Researcher: The target is an RNA polymerase alpha subunit C-terminal domain-containing protein.

Target sequence: MVKQSKTLRICDQGHQYYKSSDCPVCPLCEQQRAVTEDFLAAIAAPARRALENQGITTLRKLASFSEKEILSLHGMGPGSIPKLKQKLEEKGLAFRK

Starting antibody Fv: VH: QVQLVQSGAEVKKPGASVKVSCKASGYTFTDYFIHWVRQAPGQGLEWVGWISPSFGYTFYAQKFRGRVTMTRDTSISTAYMELSRLRSDDTAVYYCARQDNGSYGAPRYLAPWGRGTLVTVSS VL: QAVLTQPPSVSGAPGQRVTISCTGSSSNLGGGEAVHWYQQLPGTAPKLLIYENNKRPSGVPDRFSGSKSGTSASLAITGLQAEDEADYYCQSDDTSTNRLVFGGGTQLTVL

A model of the two together, with the target as the first chain:
């Protein structure tokens, strides 16, 4: 466990924080990040990033795509599709046909 | 052809329950939500709620919560709506209708509709 | 107390044009949600007439058309015929309640 060797950093938003790793992510910005939609939290990180990279961050936006289109995204594994279908159905939505 | 065939008319006394069925054919039943919409004599359309066929999720209009139960049996492609503690102002034609998603997945519209089931509540 | 407001009745002579309005709010039509229209002939179930604002299902004649602007939508019927005598309902989604919402219906009389 690294308890020392932290360096002071200032992010683009003006937050001052200490980090012990080379990771460029501001922990305060990460903390203040928009609330992740429930369905995004329910799937594996590569699939979540695939959706986020395409701006698909709401269930209504997700419903505008077919299952095939979503499967075609880089990083989208087929194991995430059943969970996404379940989250859509909970809200009265389905993938585009 | 895509069809929704509903059970026949019912006559009930106040305080009873009624269960209406809606059998789907001509499409993959588990791919589309079923909505229930009622129409009292001489009145407009009143949305009751929907059931998701795959997972069985339901969502009911506030007016009906506590009195309506929607179920389905995927093995026979059939949806059901049960309304309990009936009163005279529940007299209506009860329609089932299939939800279709439009070109952008979010627009929800209803096609086709069943022929309707008249439920009469009288003493 | 329909969420979408329609006139209770309209009338027209054969061959004429009539319009039926549908007015909503910022949580439905005004928020970009589409409008859909149903025709209900006497003694029958509603039938999809117009979907996604202005699209016609197969079998619906092109004398039926729809439009939407802001919080309002309109169904237009040209070349009015006796068989058009029916009740007409608009329907949309309401994002604030996550529900389907209907207009109160409009009775069209062909004179």
């Amino acid at each position: 466990m690294v308890k020392q060797s932290k360096t002071l950093r200032i992010c683009d938003q003006g937050h001052q924080y200490y980090k012990s790793s080379d990771c460029p992510v501001c922990p305060l910005c990460e903390q203040q990040r928009a609330v992740t939609e429930d369905f995004l939290a329910a799937i594996a990180a590569p699939a979540r990033r695939a959706l986020e990279n395409q701006g698909i961050t709401t269930l209504r936006k997700l419903a505008s795509f077919s299952e095939k289109e979503i499967l075609s995204l880089h990083g989208m594994g087929p194991g995430s599709i059943p969970k996404l279908k379940q989250k859509l159905e909970e809200k009265g939505l389905a993938f585009r046909k | 052809q895509v069809q929704l065939v509903q059970s026949g008319a019912e006559v009930k006394k106040p305080g009873a329950s009624v269960k209406v069925s809606c059998k789907a054919s001509g499409y993959t039943f588990t791919d589309y939500f079923i909505h229930w919409v009622r129409q009292a004599p001489g009145q407009g359309l009143e949305w009751v709620g929907w059931i998701s066929p795959s997972f069985g999720y339901t969502f009911y209009a506030q007016k009906f919560r506590g009195r309506v139960t929607m179920t389905r049996d995927t093995s026979i492609s059939t949806a059901y709506m049960e309304l309990s503690r009936l009163r005279s102002d529940d007299t209506a034609v009860y329609y089932c209708a299939r939800q279709d998603n439009g070109s952008y997945g979010a627009p929800r519209y209803l096609a086709p509709w069943g022929r309707g089931t008249l439920v009469t509540v009288s003493s | 107390q329909a969420v979408l407001t329609q006139p209770p009745s309209v009338s027209g002579a054969p061959g004429q044009r009539v319009t039926i309005s549908c007015t909503g709010s910022s949580s439905n039509l005004g928020g970009g949600e589409a409008v859909h229209w149903y025709q209900q002939l006497p003694g029958t179930a509603p039938k999809l007439l117009i979907y996604e604002n202005n699209k016609r299902p197969s079998g619906v004649p092109d004398r039926f058309s729809g439009s939407k602007s802001g919080t309002s939508a309109s169904l237009a019927i040209t070349g009015l015929q006796a068989e058009d005598e029916a009740d007409y309902y608009c329907q949309s989604d309401d994002t604030s309640t996550n529900r389907l919402v209907f207009g109160g219906g409009t009775q069209l009389t062909v004179l």

Modeller: All structures and binding effects discussed here are computed predictions, not experimental findings.

Researcher: Numbering sequentially along each chain, the first variant has VH Phe33 to Tyr, VH Tyr57 to Thr and VL Asn98 to Asp. What happens?

Modeller: VH Phe33 rests against target Glu89, Gly92 and Leu93. VH Tyr57 lies along target Gln86, Glu89 and Glu90, hydrogen bonding to Gln86 and Glu90, while VL Asn98 hydrogen bonds to the target's Lys91 backbone. Predicted binding is greatly reduced, and the starting design remains the current lead. No reliable binding arrangement emerges. Each substitution disturbs a contacting residue, so none can be blamed individually.

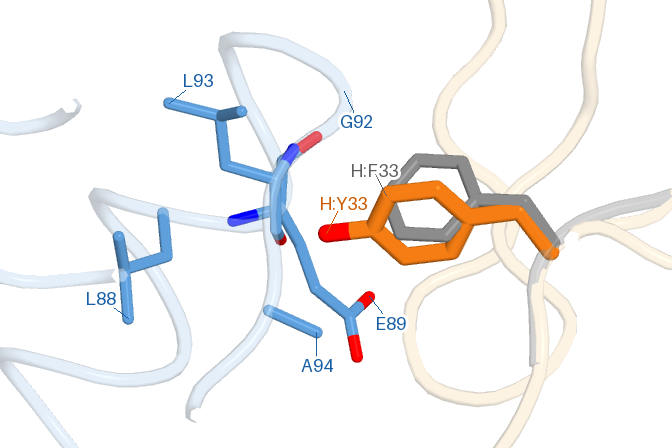
VH Phe33 to Tyr is overlaid on the earlier pose near target Glu89, Gly92 and Leu93, with the old side chain gray, the new one orange and target residues blue. These views use one predicted model apiece and draw its polar contacts as dashes; the text goes by what most predictions agree on, which may be fewer bonds.

Researcher: What about VH Ser54 to Arg with VH Tyr57 to Phe?

Modeller: VH Ser54 only grazes target Glu89, while VH Tyr57 has the ring contacts and hydrogen bonds just described. Predicted binding is improved, and this becomes the current lead. VH Arg54 forms a salt bridge with target Glu89, despite the nearby positive charge of target Lys85. VH Phe57 keeps the ring contacts without the hydrogen bonds.

Elsewhere, VH Phe55 gains contact with target Lys85 but loses a backbone hydrogen bond to Glu89. VH Ser52 sits less snugly against that glutamate, and VH Asn101 loses its bond to the target's Ala94 backbone. The salt bridge plausibly outweighs these losses, though neither substitution appears alone.

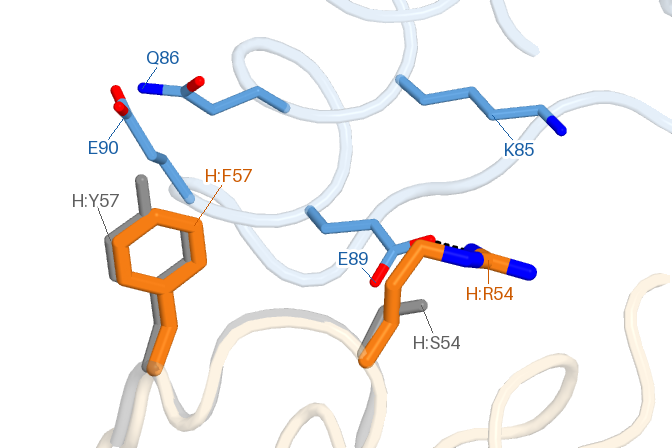
VH Ser54 to Arg and Tyr57 to Phe are shown with target Lys85, Gln86, Glu89 and Glu90.

Researcher: How does VH Trp50 to Lys fare alongside VL Asp93 to Arg?

Modeller: VH Trp50 lies against target Lys91 and Gly92, whereas VL Asp93 has no consistent target contact. The variant underperforms the current lead by a wide margin in silico, with no dependable placement on the target. Trading a broad ring for a positive charge beside a target lysine could be costly, although the VL charge reversal may also contribute.

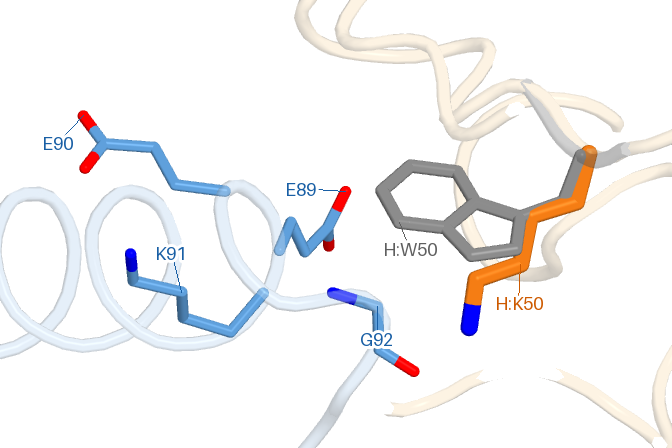
VH Trp50 to Lys is overlaid on the earlier pose beside target Glu89 through Gly92.

Researcher: And VH Asp100 to Leu with VH Arg108 to Tyr?

Modeller: Both sit in the third VH binding loop. Asp100 makes no lasting target contact, and Arg108 brushes target Lys91 and Gly92. Predicted binding is reduced, so neither is kept. VH Leu100 still makes no lasting contact, and VH Tyr108 brushes only target Gly92. VH Phe33 loses its hold on target Leu93, as does VH Trp50 on target Lys91, suggesting that this loop helps position those rings.

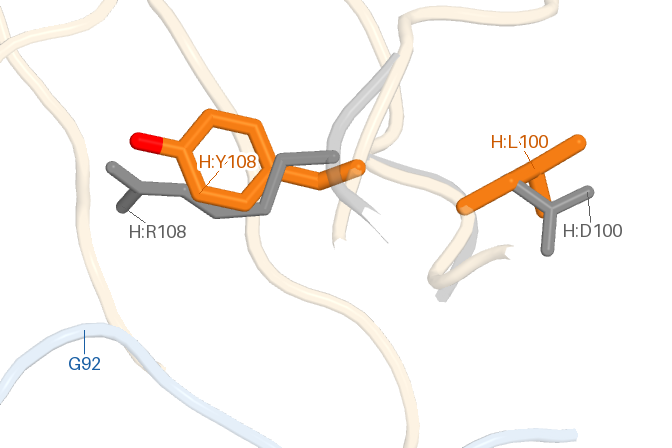
VH Asp100 to Leu and Arg108 to Tyr appear with target Gly92, the old binder overlaid on the new pose.

Researcher: What does VH Ser103 to Thr do?

Modeller: The serine makes glancing contact with target Arg96. Predicted binding is essentially unchanged, and the current lead keeps serine. Threonine touches the same arginine just as lightly, so its extra methyl group apparently adds little.

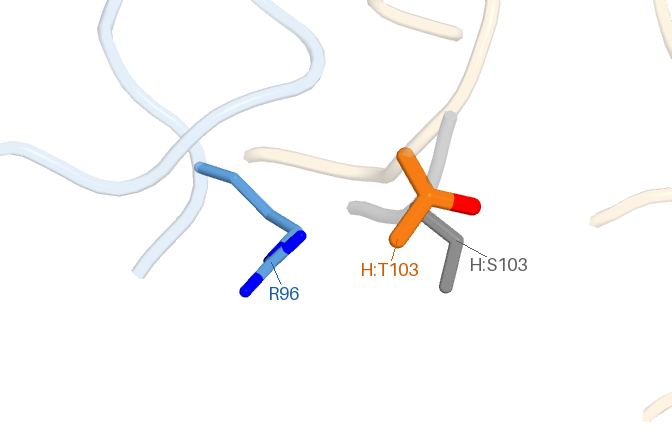
VH Ser103 to Thr appears beside target Arg96, the old binder overlaid on the new pose.

Researcher: Suppose VH Gly102 to Tyr comes with VL Glu33 to Asp?

Modeller: VH Gly102 skims target Arg96, and VL Glu33 forms a salt bridge with target Arg60. Predicted binding is sharply reduced relative to the current lead, and no convincing complex forms. Tyrosine may crowd or constrain a loop that suits glycine, or the shorter aspartate may struggle to reach target Arg60.

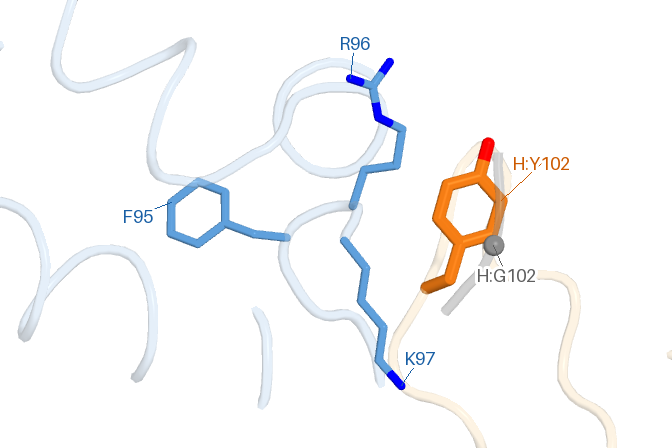
VH Gly102 to Tyr is shown with target Phe95, Arg96 and Lys97.

Researcher: What follows from Phe33 to Tyr, Trp50 to Phe and Ser103 to Asp, all in VH?

Modeller: The original rings both meet the target around Gly92, and the serine lightly touches target Arg96. This variant strongly underperforms the current lead in silico, and its position on the target is uncertain. Simply staying aromatic may not preserve the fit at VH 33 and 50, but the added negative charge complicates that inference.

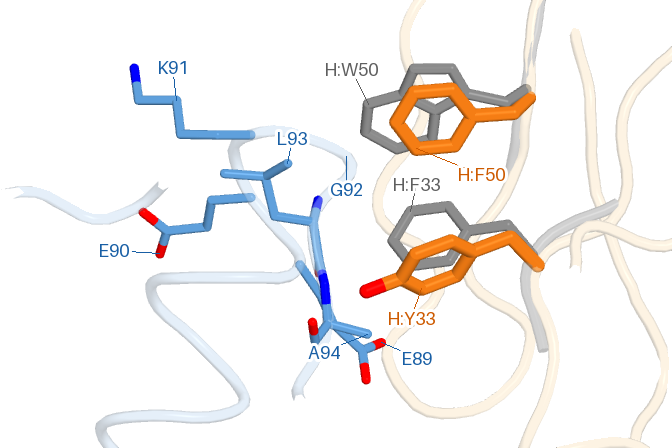
VH Phe33 to Tyr and Trp50 to Phe are overlaid on the earlier pose near target Glu89 through Ala94.

Researcher: How about VH Trp50 to Tyr with VH Phe57 to Arg?

Modeller: The tryptophan covers target Lys91 and Gly92, and the phenylalanine lies along the target helix at Gln86, Glu89 and Glu90. Predicted binding is greatly reduced, so both substitutions are dropped. No trustworthy arrangement emerges. Arginine might seem suited to those glutamates, but any attraction apparently fails to offset replacing both original rings.

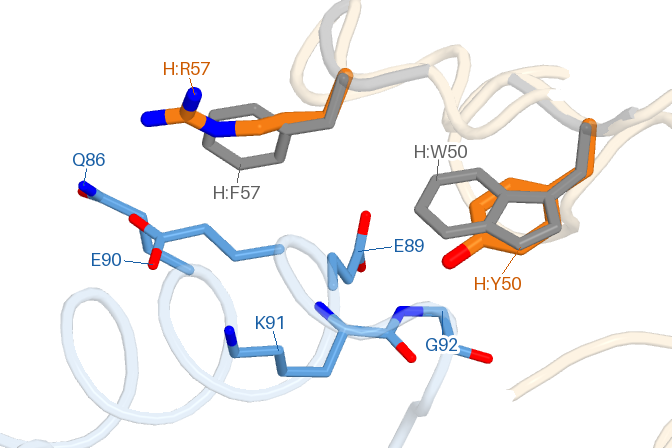
VH Trp50 to Tyr and Phe57 to Arg are overlaid on the earlier pose near target Gln86 and Glu89 through Gly92.

Researcher: What about VH Phe33 to Ser, VH Gly102 to His and VL Glu33 to Asp together?

Modeller: VH Phe33 contacts target Glu89, Gly92 and Leu93, VH Gly102 grazes target Arg96, and VL Glu33 pairs with target Arg60. In silico, the combination underperforms the current lead severely, without a well-defined complex. Lost ring surface, a less flexible loop and a shortened acidic side chain are all possible causes.

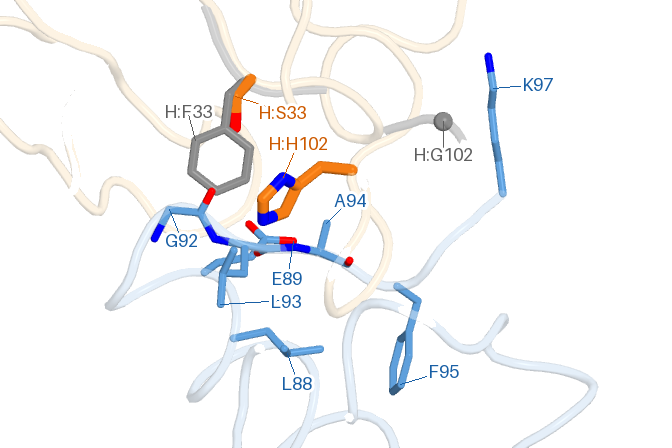
VH Phe33 to Ser and Gly102 to His are overlaid on the earlier pose near target Glu89, Gly92, Leu93, Phe95 and Lys97.

Researcher: And VH Phe33 to Thr with VH Tyr109 to Phe?

Modeller: VH Phe33 has those same contacts, while VH Tyr109 has no regular partner on the target. Predicted binding is reduced, and the current lead stands. The antibody shifts, VH Thr33 only just reaches target Gly92, and VH Phe55 loses contact with target Lys85. VH Phe109 gains no partner, making the missing ring at VH 33 the likelier, though unproven, cause.

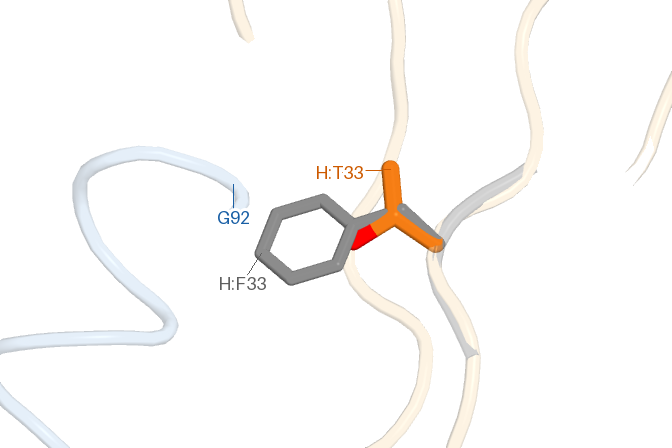
VH Phe33 to Thr appears beside target Gly92, the old binder overlaid on the new pose.

Researcher: What does VH Phe55 to Tyr do by itself?

Modeller: The phenylalanine rests on target Lys85, Gln86 and Glu89. Predicted binding is about unchanged, so the current lead stays. Tyrosine covers the same residues, suggesting that the ring does the work and the hydroxyl is tolerated.

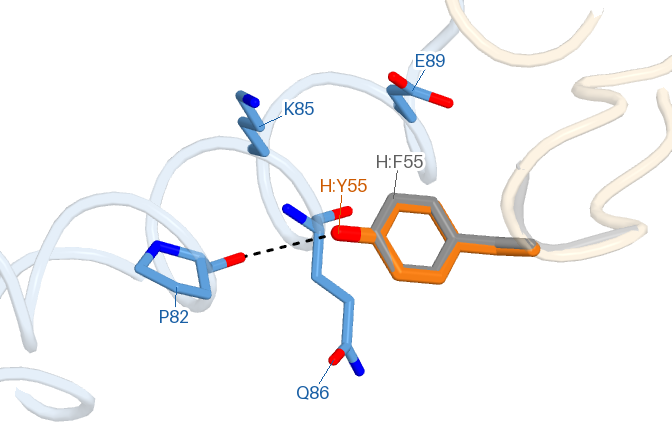
VH Phe55 to Tyr is shown with target Pro82, Lys85, Gln86 and Glu89.

Researcher: What if VH Phe55 to Tyr comes with VH Tyr104 to Thr and VL Thr95 to Leu?

Modeller: VH Phe55 sits on that same helical patch, VH Tyr104 brushes target Ser64 and Arg96, and VL Thr95 brushes target Arg60. The variant outperforms the current lead in silico, and all three substitutions carry forward. VH Tyr55 keeps the ring contacts, VH Thr104 grazes only target Ser64, and VL Leu95 lightly touches target Arg60. Since the VH 55 substitution is neutral alone, the gain probably involves one or both of the others, but the contacts do not explain it.

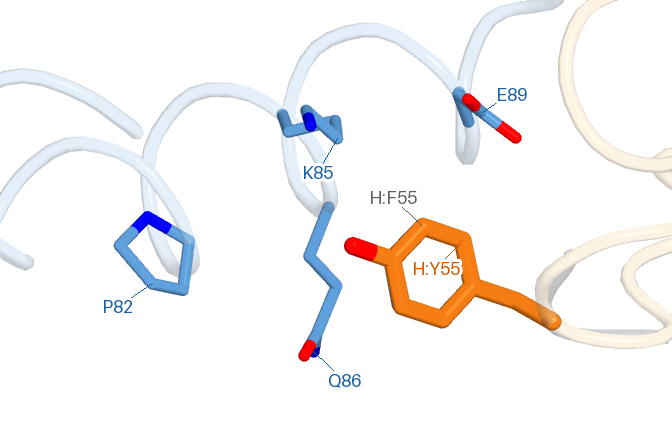
VH Phe55 to Tyr appears with target Pro82, Lys85, Gln86 and Glu89, the old binder overlaid on the new pose.

Researcher: How does VH Tyr32 to Leu compare?

Modeller: This tyrosine, in the first VH binding loop, leans against target Lys97. Predicted binding is reduced, so tyrosine stays. Leucine makes no sustained target contact, perhaps because it lacks the reach and flat face that accommodate a long lysine side chain.

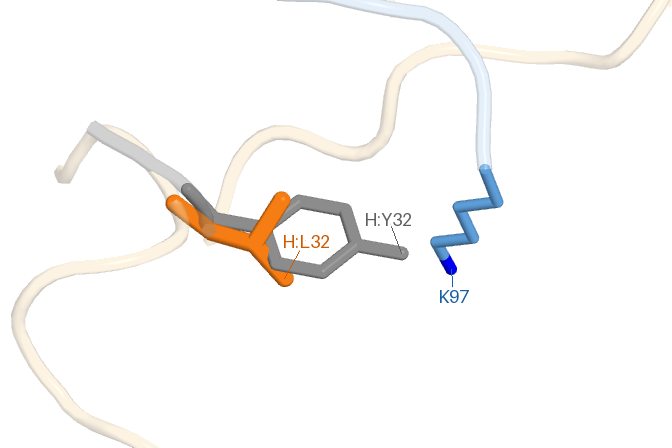
VH Tyr32 to Leu is shown with target Lys97.

Researcher: And VH Tyr55 to Glu?

Modeller: The tyrosine spans target Lys85, Gln86 and Glu89. The variant underperforms the current lead heavily in silico. Glutamate gives up those ring contacts and puts a negative charge near target Glu89. Lost surface and repulsion probably both matter, consistent with phenylalanine and tyrosine serving about equally here.

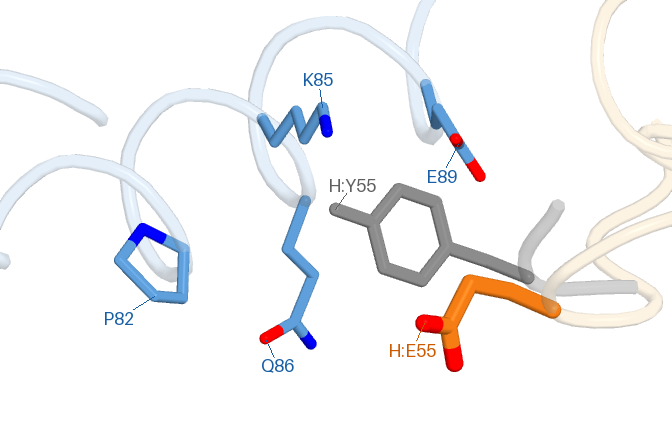
VH Tyr55 to Glu is shown with target Pro82, Lys85, Gln86 and Glu89.

Researcher: What about VH Pro107 to Val?

Modeller: This proline sits in the third VH binding loop without persistent target contact. Predicted binding is greatly improved, making this the current lead. Valine has no persistent contact either, but VH Thr104 now settles against target Ser64, and the VH Gly105 backbone hydrogen bonds to the backbones of target Ala63 and Ala94. Proline restricts backbone geometry, so replacing it plausibly lets the loop fit more closely.

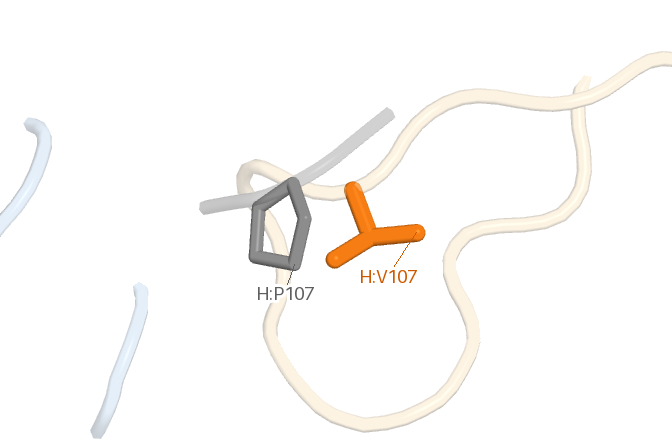
VH Pro107 to Val is shown with no target residue near enough to draw.

Researcher: Which design is best overall?

Modeller: The current lead, which far outperforms the start in silico. It carries VH Ser54 to Arg, Phe55 to Tyr, Tyr57 to Phe, Tyr104 to Thr and Pro107 to Val, plus VL Thr95 to Leu.

Final sequence: VH: QVQLVQSGAEVKKPGASVKVSCKASGYTFTDYFIHWVRQAPGQGLEWVGWISPRYGFTFYAQKFRGRVTMTRDTSISTAYMELSRLRSDDTAVYYCARQDNGSTGAVRYLAPWGRGTLVTVSS VL: QAVLTQPPSVSGAPGQRVTISCTGSSSNLGGGEAVHWYQQLPGTAPKLLIYENNKRPSGVPDRFSGSKSGTSASLAITGLQAEDEADYYCQSDDLSTNRLVFGGGTQLTVL

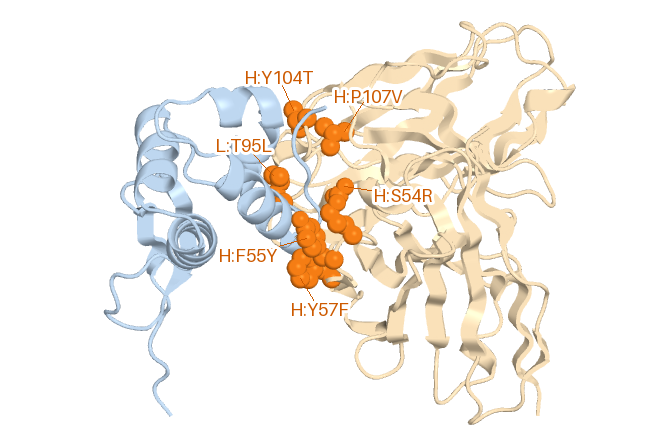
The whole final complex shows the target in pale blue, the binder in pale orange and side chains differing from the start as orange spheres.

Researcher: What does this target want from a binder?

Modeller: The predictions favor aromatic rings against the target's helix and following loop, from Lys85 to Leu93: Phe at VH 33, Trp at VH 50, Phe or Tyr at VH 55 and Phe at VH 57. They also favor VH Tyr32 against target Lys97. In the best design, opposite charges flank these rings, with VH Arg54 meeting target Glu89 and VL Glu33 meeting target Arg60, against which VL Leu95 now also rests. Polar VH Ser52 hydrogen bonds to target Glu89, while VH Gln99 and VL Asn98 reach the target backbone at Gly92 and Lys91, respectively.

The clearest predicted gain comes from Val at VH 107, which appears to let VH Thr104 and Gly105 engage the target. The predictions argue against proline there, glutamate at VH 55 and leucine at VH 32. They also discourage replacing VH Phe33, Trp50 or Gly102, or shortening VL Glu33, although that evidence comes only from combined substitutions.